User: The target is a DUF1905 domain-containing protein from Nocardioides.

Target sequence: MESAAAGGEPDGGGTWEFEAEPWPYETGSWVFVTLPEDVDEEVRLLSGPRRGFGSVRVEVSCGSSTWSTSVFPSADGFVLPLKAAVRRAELLEVGSPARFTLRLL

Starting nanobody, with each chain numbered sequentially: EVQLVESGGGLVQPGGSLRLSCTASGMIPRILLFGWYRQAPGNQRELAATIFLDIYSLYADSVKGRFTISRDKNTVYLQMNSLKPEDTAVYYCHLMTEPGDTDFADYWGQGTQVTVSS

Modelled complex:
């Protein structure tokens, strides 16, 4: 059990696990997942004081891949782009849910 | 390599207008974000306005209704109306791309000074 009584204000980032379904922006173009509403709200809350508006830098894990990227605001919440190398390595396919771990950087 | 060329800054009175432009040239990978950040002396660089994937525009709350961002292929424009002294800053063109299988790349312009004073 760790106490906050150590006197400092810990400046920790948030970490979340979620399941999301990859979707294509356009045929043969960018592929994204949308952060679930609860994750989106917490990322928006925790990142606001650290950054201006717009994208948020994150570390993402999926299967055996870990990479740094950004999530970007959209009308439906933050979206996470999935680069081609990760999609190939983790067999991520449009329409097939996958599990992600996301940590604020 | 990507190069960003900015123009349009200058000195203007409160209530005036300026139009910034920025053209990206070179071998430009797929563009994700294209827009403008600004930095006043003593402050952190902050988003002013940017365009995501030709889908929508994002604005800082402080400029909404006064600034309009638009894009034509590899050129982004920032129309700045009803300028206030607090808009005084160096405005930096910003481009974010994904070059294939690599991580995102950020490119920044050299900055153009906008000064709003009587």
């Amino acid at each position: 059990m760790e106490s906050a009584a150590a006197g400092g204000e810990p400046d920790g980032g948030g970490t979340w696990e979620f399941e999301a379904e990859p979707w294509p922006y356009e045929t043969g173009s960018w592929v994204f997942v949308t952060l679930p509403e609860d994750v989106d709200e917490e990322v928006r809350l925790l990142s606001g004081p650290r950054r201006g508006f717009g994208s948020v830098r994150v570390e993402v894990s999926c299967g055996s891949s870990t990479w740094s990227t950004s999530v970007f605001p959209s009308a439906d919440g933050f979206v996470l782009p999935l680069k081609a190398a990760v999609r190939r390595a983790e067999l991520l396919e449009v329409g097939s849910p996958a599990r992600f771990t996301l940590r604020l950087l | 390599e990507v190069q960003l060329v900015e123009s349009g800054g200058g000195l203007v009175q409160p209530g005036g207008s300026l139009r910034l432009s920025c053209t990206a040239s070179g071998m430009i990978p797929r563009i994700l974000l294209f827009g403008w950040y600004r930095q006043a002396p003593g402050n952190q660089r902050e988003l002013a306005a940017t365009i995501f994937l030709d889908i929508y525009s994002l604005y800082a709350d402080s400029v909404k209704g006064r600034f309009t961002i638009s894009r034509d292929k590899n050129t982004v424009y920032l129309q700045m109306n009803s300028l206030k002294p607090e808009d005084t800053a160096v405005y930096y063109c910003h481009l974010m791309t994904e070059p294939g299988d690599t991580d995102f790349a950020d490119y920044w312009g050299q900055g153009t000074q906008v000064t709003v004073s009587s």

Model: Every structure and binding outcome here comes from computation, and none has been measured.

User: Is the binder with F52W/E98M predicted to be weaker or stronger?

Model: Neither, so the starting design remains the incumbent. The binder's Phe52 lies against target Phe32, Phe72 and Val79, and its Glu98 against target Trp30. The variant cannot be placed reliably, so contacts don't explain the tie.

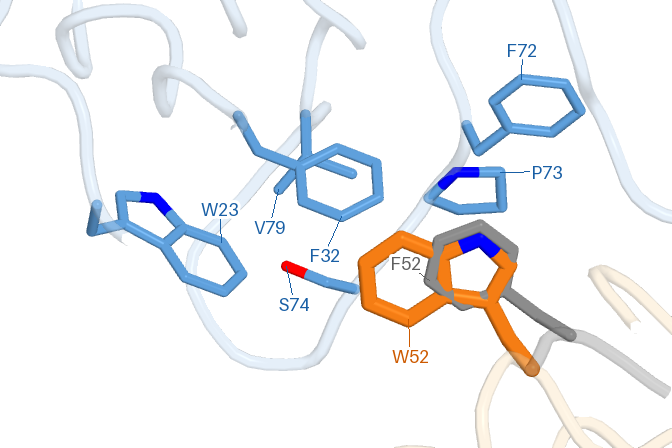
F52W near target Phe32, Phe72 and Val79, with the old side chain gray, the new one orange and target residues blue. Here and below, any dashes link polar atoms that lie close in one sampled model; the discussion ignores those that don't recur across predictions.

User: What happens to predicted binding with L53E/D101R?

Model: It deteriorates. In CDR2, Leu53 nestles among target Tyr25, Trp30 and Phe32, while Asp101 in CDR3 forms a salt bridge with target Arg88. The new pose is uncertain, but a charge among aromatic rings and an arginine facing another could both be costly.

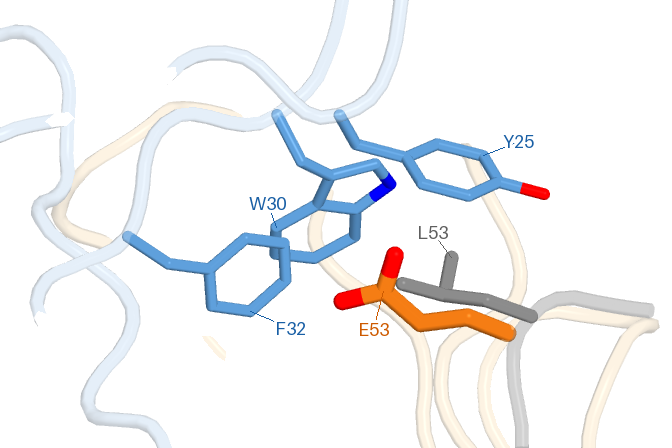
L53E overlaid on the incumbent's pose, with target Tyr25, Trp30 and Phe32.

User: In what direction, if any, would F52V/Y56K move binding?

Model: Downward, in the prediction. The incumbent's Tyr56 rests on target Pro73 and Ser74 and hydrogen-bonds to their backbone. No dependable pose emerges, though removing two aromatic rings from CDR2 plausibly sacrifices close packing.

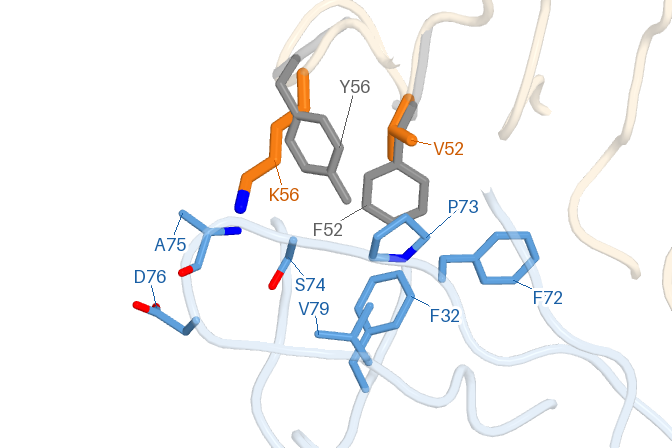
F52V/Y56K overlaid on the incumbent's pose, near target Phe32, Phe72, Pro73 and Ser74.

User: Is L53H/F104K predicted to bind less well than the incumbent?

Model: Yes, weaker binding is predicted. The binder's Phe104 contacts target Trp30, Phe72 and Pro81. The variant's placement is unclear, but both mutations put polar groups where hydrophobic side chains meet aromatic ones, a likely mismatch.

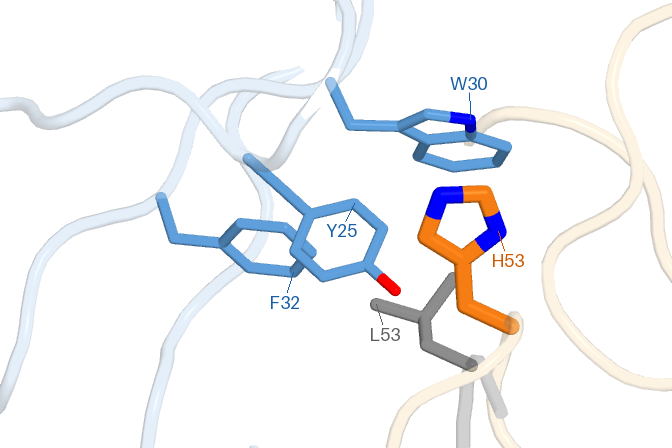
L53H beside target Tyr25, Trp30 and Phe32.

User: Is L33G/F52Y predicted to be beneficial, detrimental or neutral?

Model: Neutral, and the incumbent stays. The binder shifts: Gly33 loses leucine's contact with target Phe72, while Tyr52 meets target Phe53 and Phe72 and hydrogen-bonds to the Pro73 backbone. New hydrogen bonds to target Ser29 may help offset those lost, including one to target Tyr25.

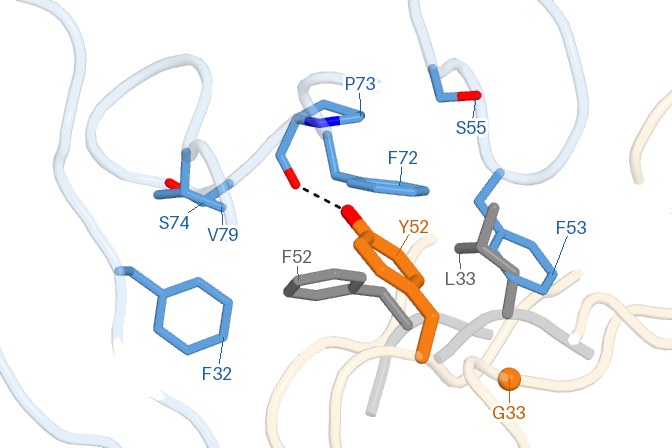
L33G/F52Y near target Phe53, Phe72 and Pro73.

User: Should D101W/F104M be considered a gain-of-binding variant?

Model: No, predicted binding is level, so it isn't kept. The binder's Trp101 trades the salt bridge for packing against target Arg88 and still touches Ala85. Its Met104 retains target Trp30, Phe72 and Pro81, suggesting that a flexible hydrophobic side chain can stand in for the ring.

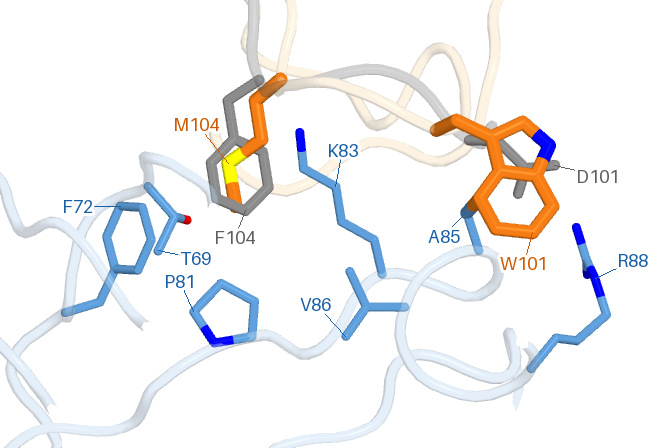
D101W/F104M with target Phe72, Pro81, Ala85 and Arg88.

User: Does L32I/L58K come out weaker or stronger?

Model: Much stronger in the prediction, and it becomes the incumbent. In CDR1, Ile32 keeps target Trp30 and Phe72 but loses Phe32. The binder's Lys58 still touches target Pro73, despite a like charge nearby at target Arg44.

Elsewhere, framework Tyr37 and Leu47 gain hydrogen bonds to the backbone of target Gly54 and Gly52, respectively, while the binder's Leu53 and Tyr56 lose theirs. This new anchoring may explain the gain, but neither mutation can be credited alone.

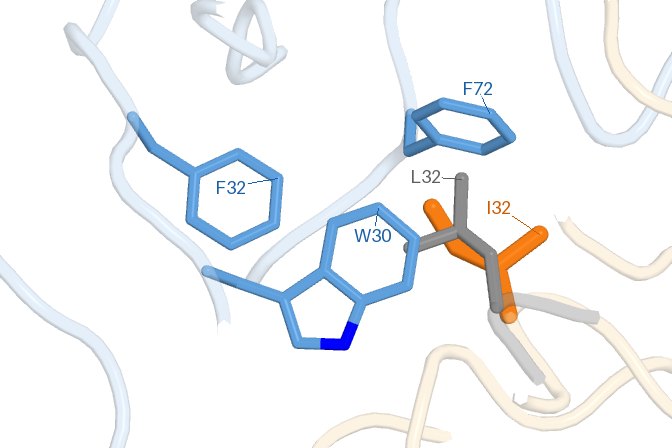
L32I beside target Trp30, Phe32 and Phe72.

User: What happens when the binder carries R30P/L53K?

Model: Predicted binding deteriorates sharply. The incumbent's Arg30 lies along target Trp30 and hydrogen-bonds to the Ser29 backbone. The variant has no trustworthy pose, but proline cannot donate that bond, and lysine brings charge to Leu53's aromatic surroundings.

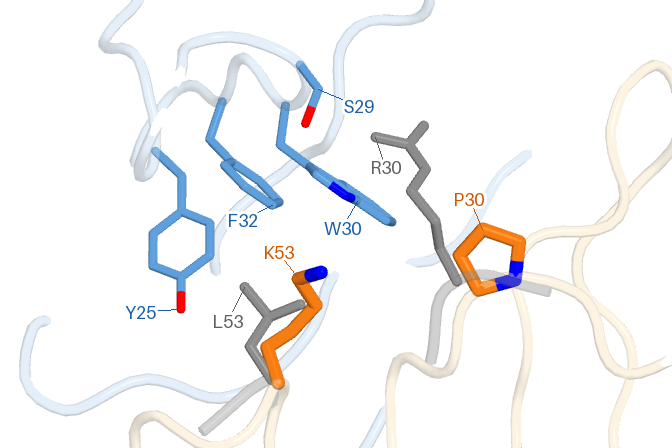
R30P/L53K near target Tyr25, Ser29, Trp30 and Phe32.

User: Which way would F52E/L53T move binding?

Model: Far downward, as modelled. The binder's Phe52 and Leu53 together cover target Tyr25, Trp30, Phe32, Phe72 and Val79. The new arrangement is unresolved, but a carboxylate and a small polar side chain probably cover that hydrophobic surface poorly.

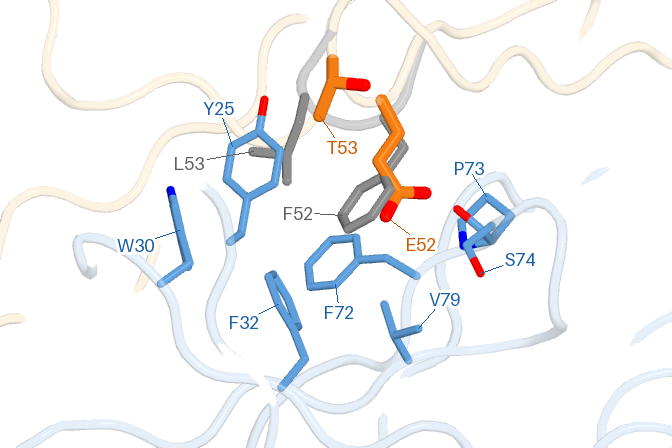
F52E/L53T overlaid on the incumbent's pose, with target Tyr25, Trp30, Phe32 and Phe72.

User: Would F52W/Y56R be expected to bind less well than the incumbent?

Model: Yes, far weaker binding is predicted, with no reliable pose. The binder's Tyr56 normally spans target Pro73, Ser74 and Ala75. Since Trp52 appears in an earlier tie, suspicion falls on Arg56, though that tie involves a different background and partner mutation.

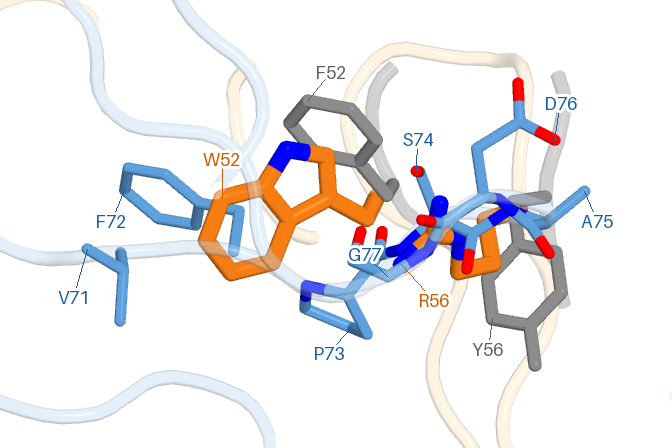
F52W/Y56R overlaid on the incumbent's pose, near target Phe72, Pro73, Ser74 and Ala75.

User: Which label fits D54L/I55M: beneficial, detrimental or neutral?

Model: Beneficial, by prediction, making it the new incumbent. The binder's Asp54 only grazes target Tyr25, whereas Leu54 forms a backbone hydrogen bond with it. Its Met55 keeps isoleucine's Tyr25 contact and also reaches target Trp23. The longer side chain plausibly covers more aromatic surface, though the mutations aren't tested separately.

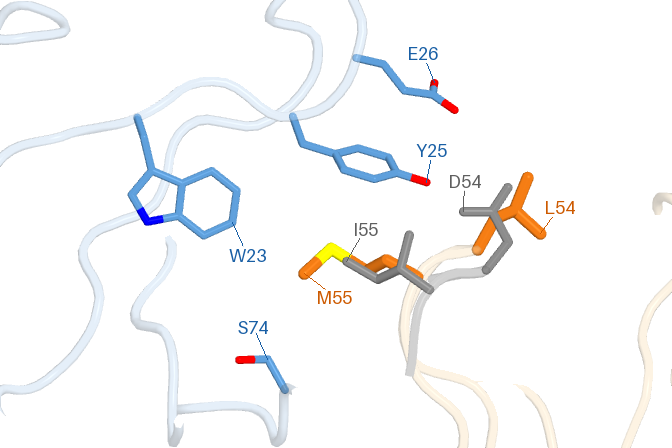
D54L/I55M beside target Trp23, Tyr25 and Glu26.

User: Does I32A/F104W count as a gain-of-binding variant?

Model: No, it is predicted to lose a great deal. The binder's Ile32 and Phe104 both touch target Trp30 and Phe72. Alanine may leave a gap and tryptophan may crowd the site, but the pose is too uncertain to tell.

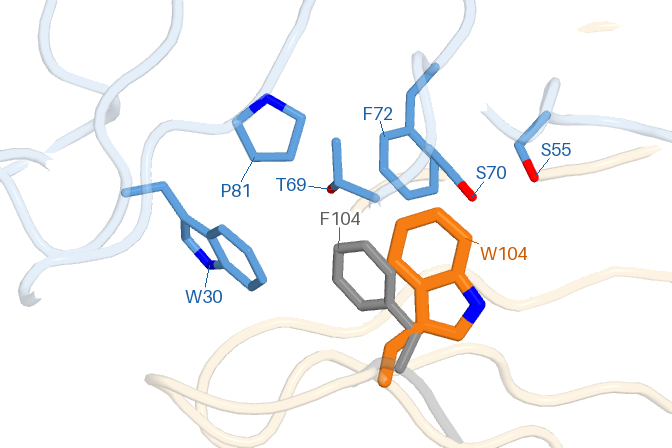
F104W overlaid on the incumbent's pose, with target Trp30, Ser70, Phe72 and Pro81.

User: Weaker or stronger with F52I/M55G?

Model: Much weaker, as computed. The binder shifts, and its Ile52 keeps target Phe72 but exchanges Phe32 and Val79 for Phe53 and Pro73. Its Gly55 loses target Trp23 and scarcely reaches Tyr25. Binder Leu54 moves against both rings, apparently without making up for the lost packing.

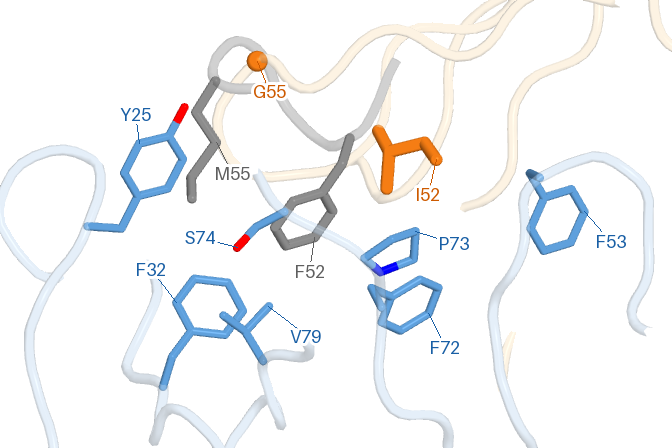
F52I/M55G near target Tyr25, Phe32, Phe53 and Phe72.

User: What does L54D/T102G do to predicted binding?

Model: It improves, and this design becomes the incumbent. The binder's restored Asp54 keeps the backbone bond to target Tyr25 despite the like charge of target Glu26, so that bond doesn't require leucine.

In CDR3, Thr102 has no stable contact, and Gly102 only brushes target Ser68 and Lys83. Neighboring Asp101 gains target Lys83 and Ala84, while Phe104 loses target Ser70 and Pro81. Glycine may let the loop settle differently, although its effect isn't isolated.

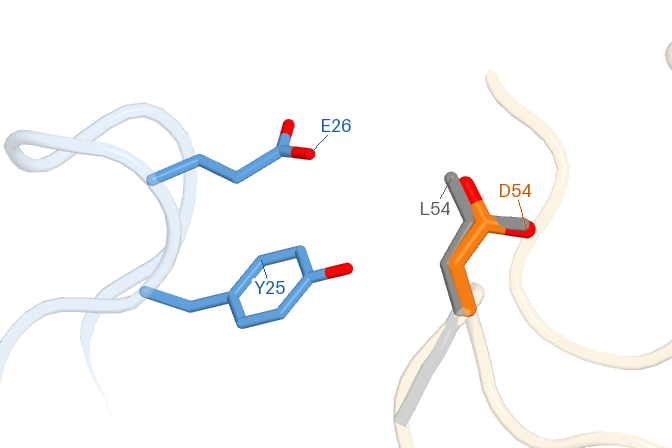
L54D beside target Tyr25 and Glu26.

User: In what direction would Y56M/M96H move binding?

Model: Steeply downward, in the prediction. The binder's Met56 keeps target Ser74 and Ala75 but loses Pro73, and its His96 meets target Phe72 with a more polar group than methionine. Binder Leu47 loses its bond to target Gly52, and Phe104 leaves target Trp30, suggesting wider loosening.

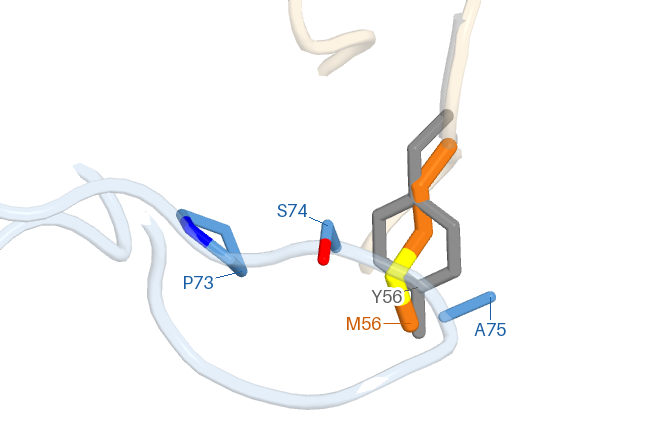
Y56M beside target Pro73, Ser74 and Ala75.

User: Is poorer binding expected from L33Y/M55T?

Model: Yes, much poorer binding is expected. The binder's Tyr33 adds target Pro73 to its Phe72 contact, but its shorter Thr55 loses target Trp23. The Leu47 bond to target Gly52 also disappears, perhaps because the bulky tyrosine nudges the framework away.

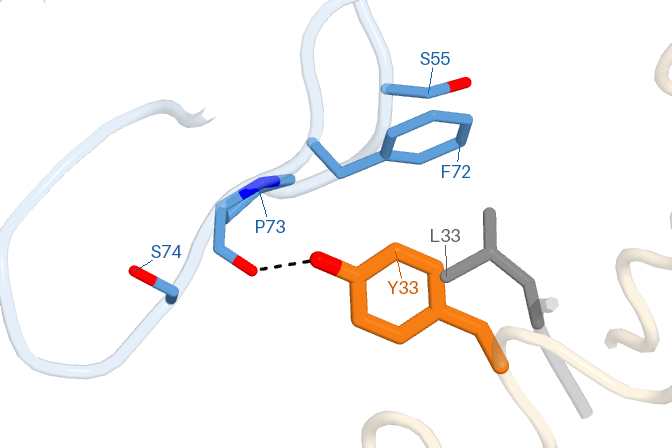
L33Y near target Ser55, Phe72 and Pro73.

User: Is Y56W/E98I beneficial, detrimental or neutral?

Model: Strongly detrimental, as modelled. The binder's Trp56 gains a hydrogen bond to the target's Pro73 backbone but loses Ala75, while Ile98 retains target Trp30. Binder contacts with target Phe53 grow, yet Leu47 loses its bond and Asp101 leaves target Lys83, which may outweigh the gains.

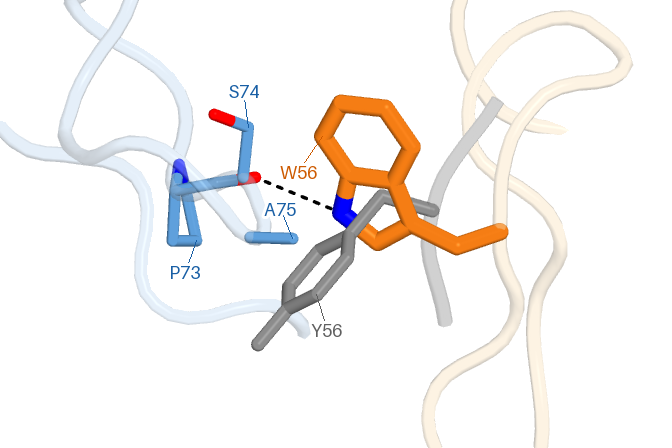
Y56W beside target Pro73, Ser74 and Ala75.

User: Should I32M/Y56Q be considered a gain of binding?

Model: No, a large loss is predicted. The binder's Met32 keeps target Trp30 and Phe72. Its Gln56 hydrogen-bonds to the target's Ala75 backbone but gives up Pro73. Again Leu47's bond goes, and Phe104 leaves target Trp30. Tyrosine's shape at position 56 may help hold the whole binder in place.

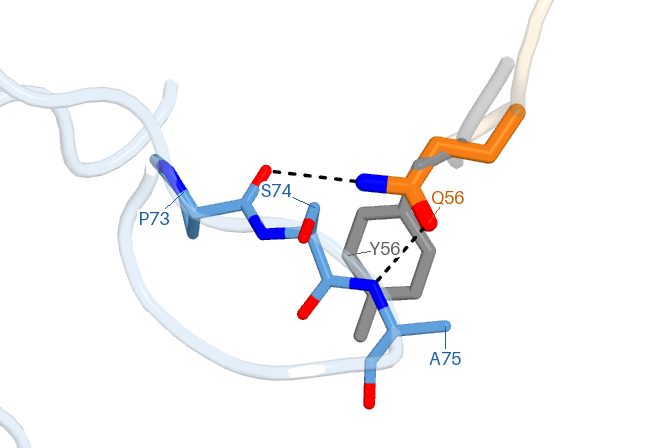
Y56Q beside target Pro73, Ser74 and Ala75.

User: Is the binder with D54L/M96I weaker or stronger?

Model: Weaker, by prediction. The binder's Leu54 preserves the backbone bond to target Tyr25, but Ile96 only skims target Phe72, which methionine contacts well. Isoleucine's shorter reach is a plausible cause, though leucine may contribute, since the earlier switch back to aspartate accompanies a gain.

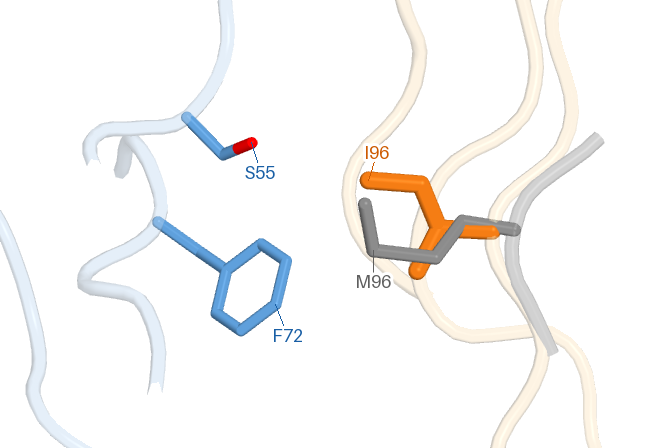
M96I near target Ser55 and Phe72.

User: Which design is best overall?

Model: The one carrying L32I/I55M/L58K/T102G, with position 54 back at aspartate. It has a confidently modelled interface and is predicted to bind far better than the start.

Final sequence: EVQLVESGGGLVQPGGSLRLSCTASGMIPRIILFGWYRQAPGNQRELAATIFLDMYSKYADSVKGRFTISRDKNTVYLQMNSLKPEDTAVYYCHLMTEPGDGDFADYWGQGTQVTVSS

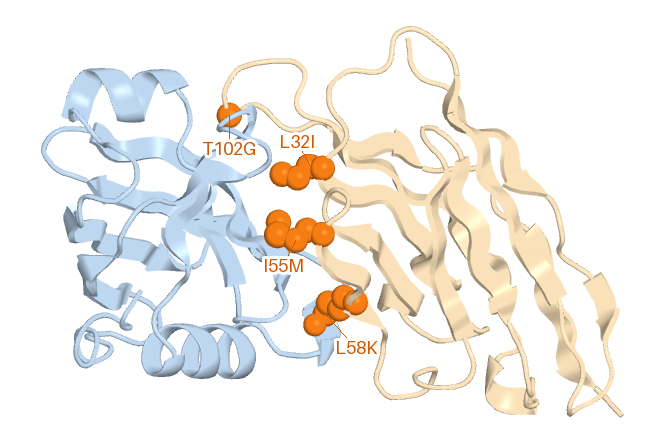
The final complex, with the target pale blue, the binder pale orange and side chains that differ from the start as orange spheres.

User: What does this target want from a binder?

Model: The predictions favor hydrophobic coverage of the target's strand residues Trp30, Phe32 and Phe72. The binder supplies this with aliphatic Ile32, Leu33 and Leu53, an aromatic ring at 52, long Met96 and Phe104, where methionine may also serve. At the edges, they favor binder Met55 reaching target Trp23 and Tyr25, and binder Tyr56 lying along target Pro73 to Ala75, with Lys58 alongside.

The favored pose also has hydrogen bonds to the target's backbone: from binder Tyr37 and Leu47 to the Gly52–Gly54 loop, from Arg30 to Ser29, and from Asp101, next to flexible Gly102, to Ala84 and Ala85.

The predictions disfavor charged or polar side chains at binder positions 52, 53 and 104, small ones at 32 and 55, and replacement of Tyr56 or Met96. A new local contact does not seem to repay losing the framework bond to target Gly52. Because the mutations come in pairs, each single-position preference remains an inference.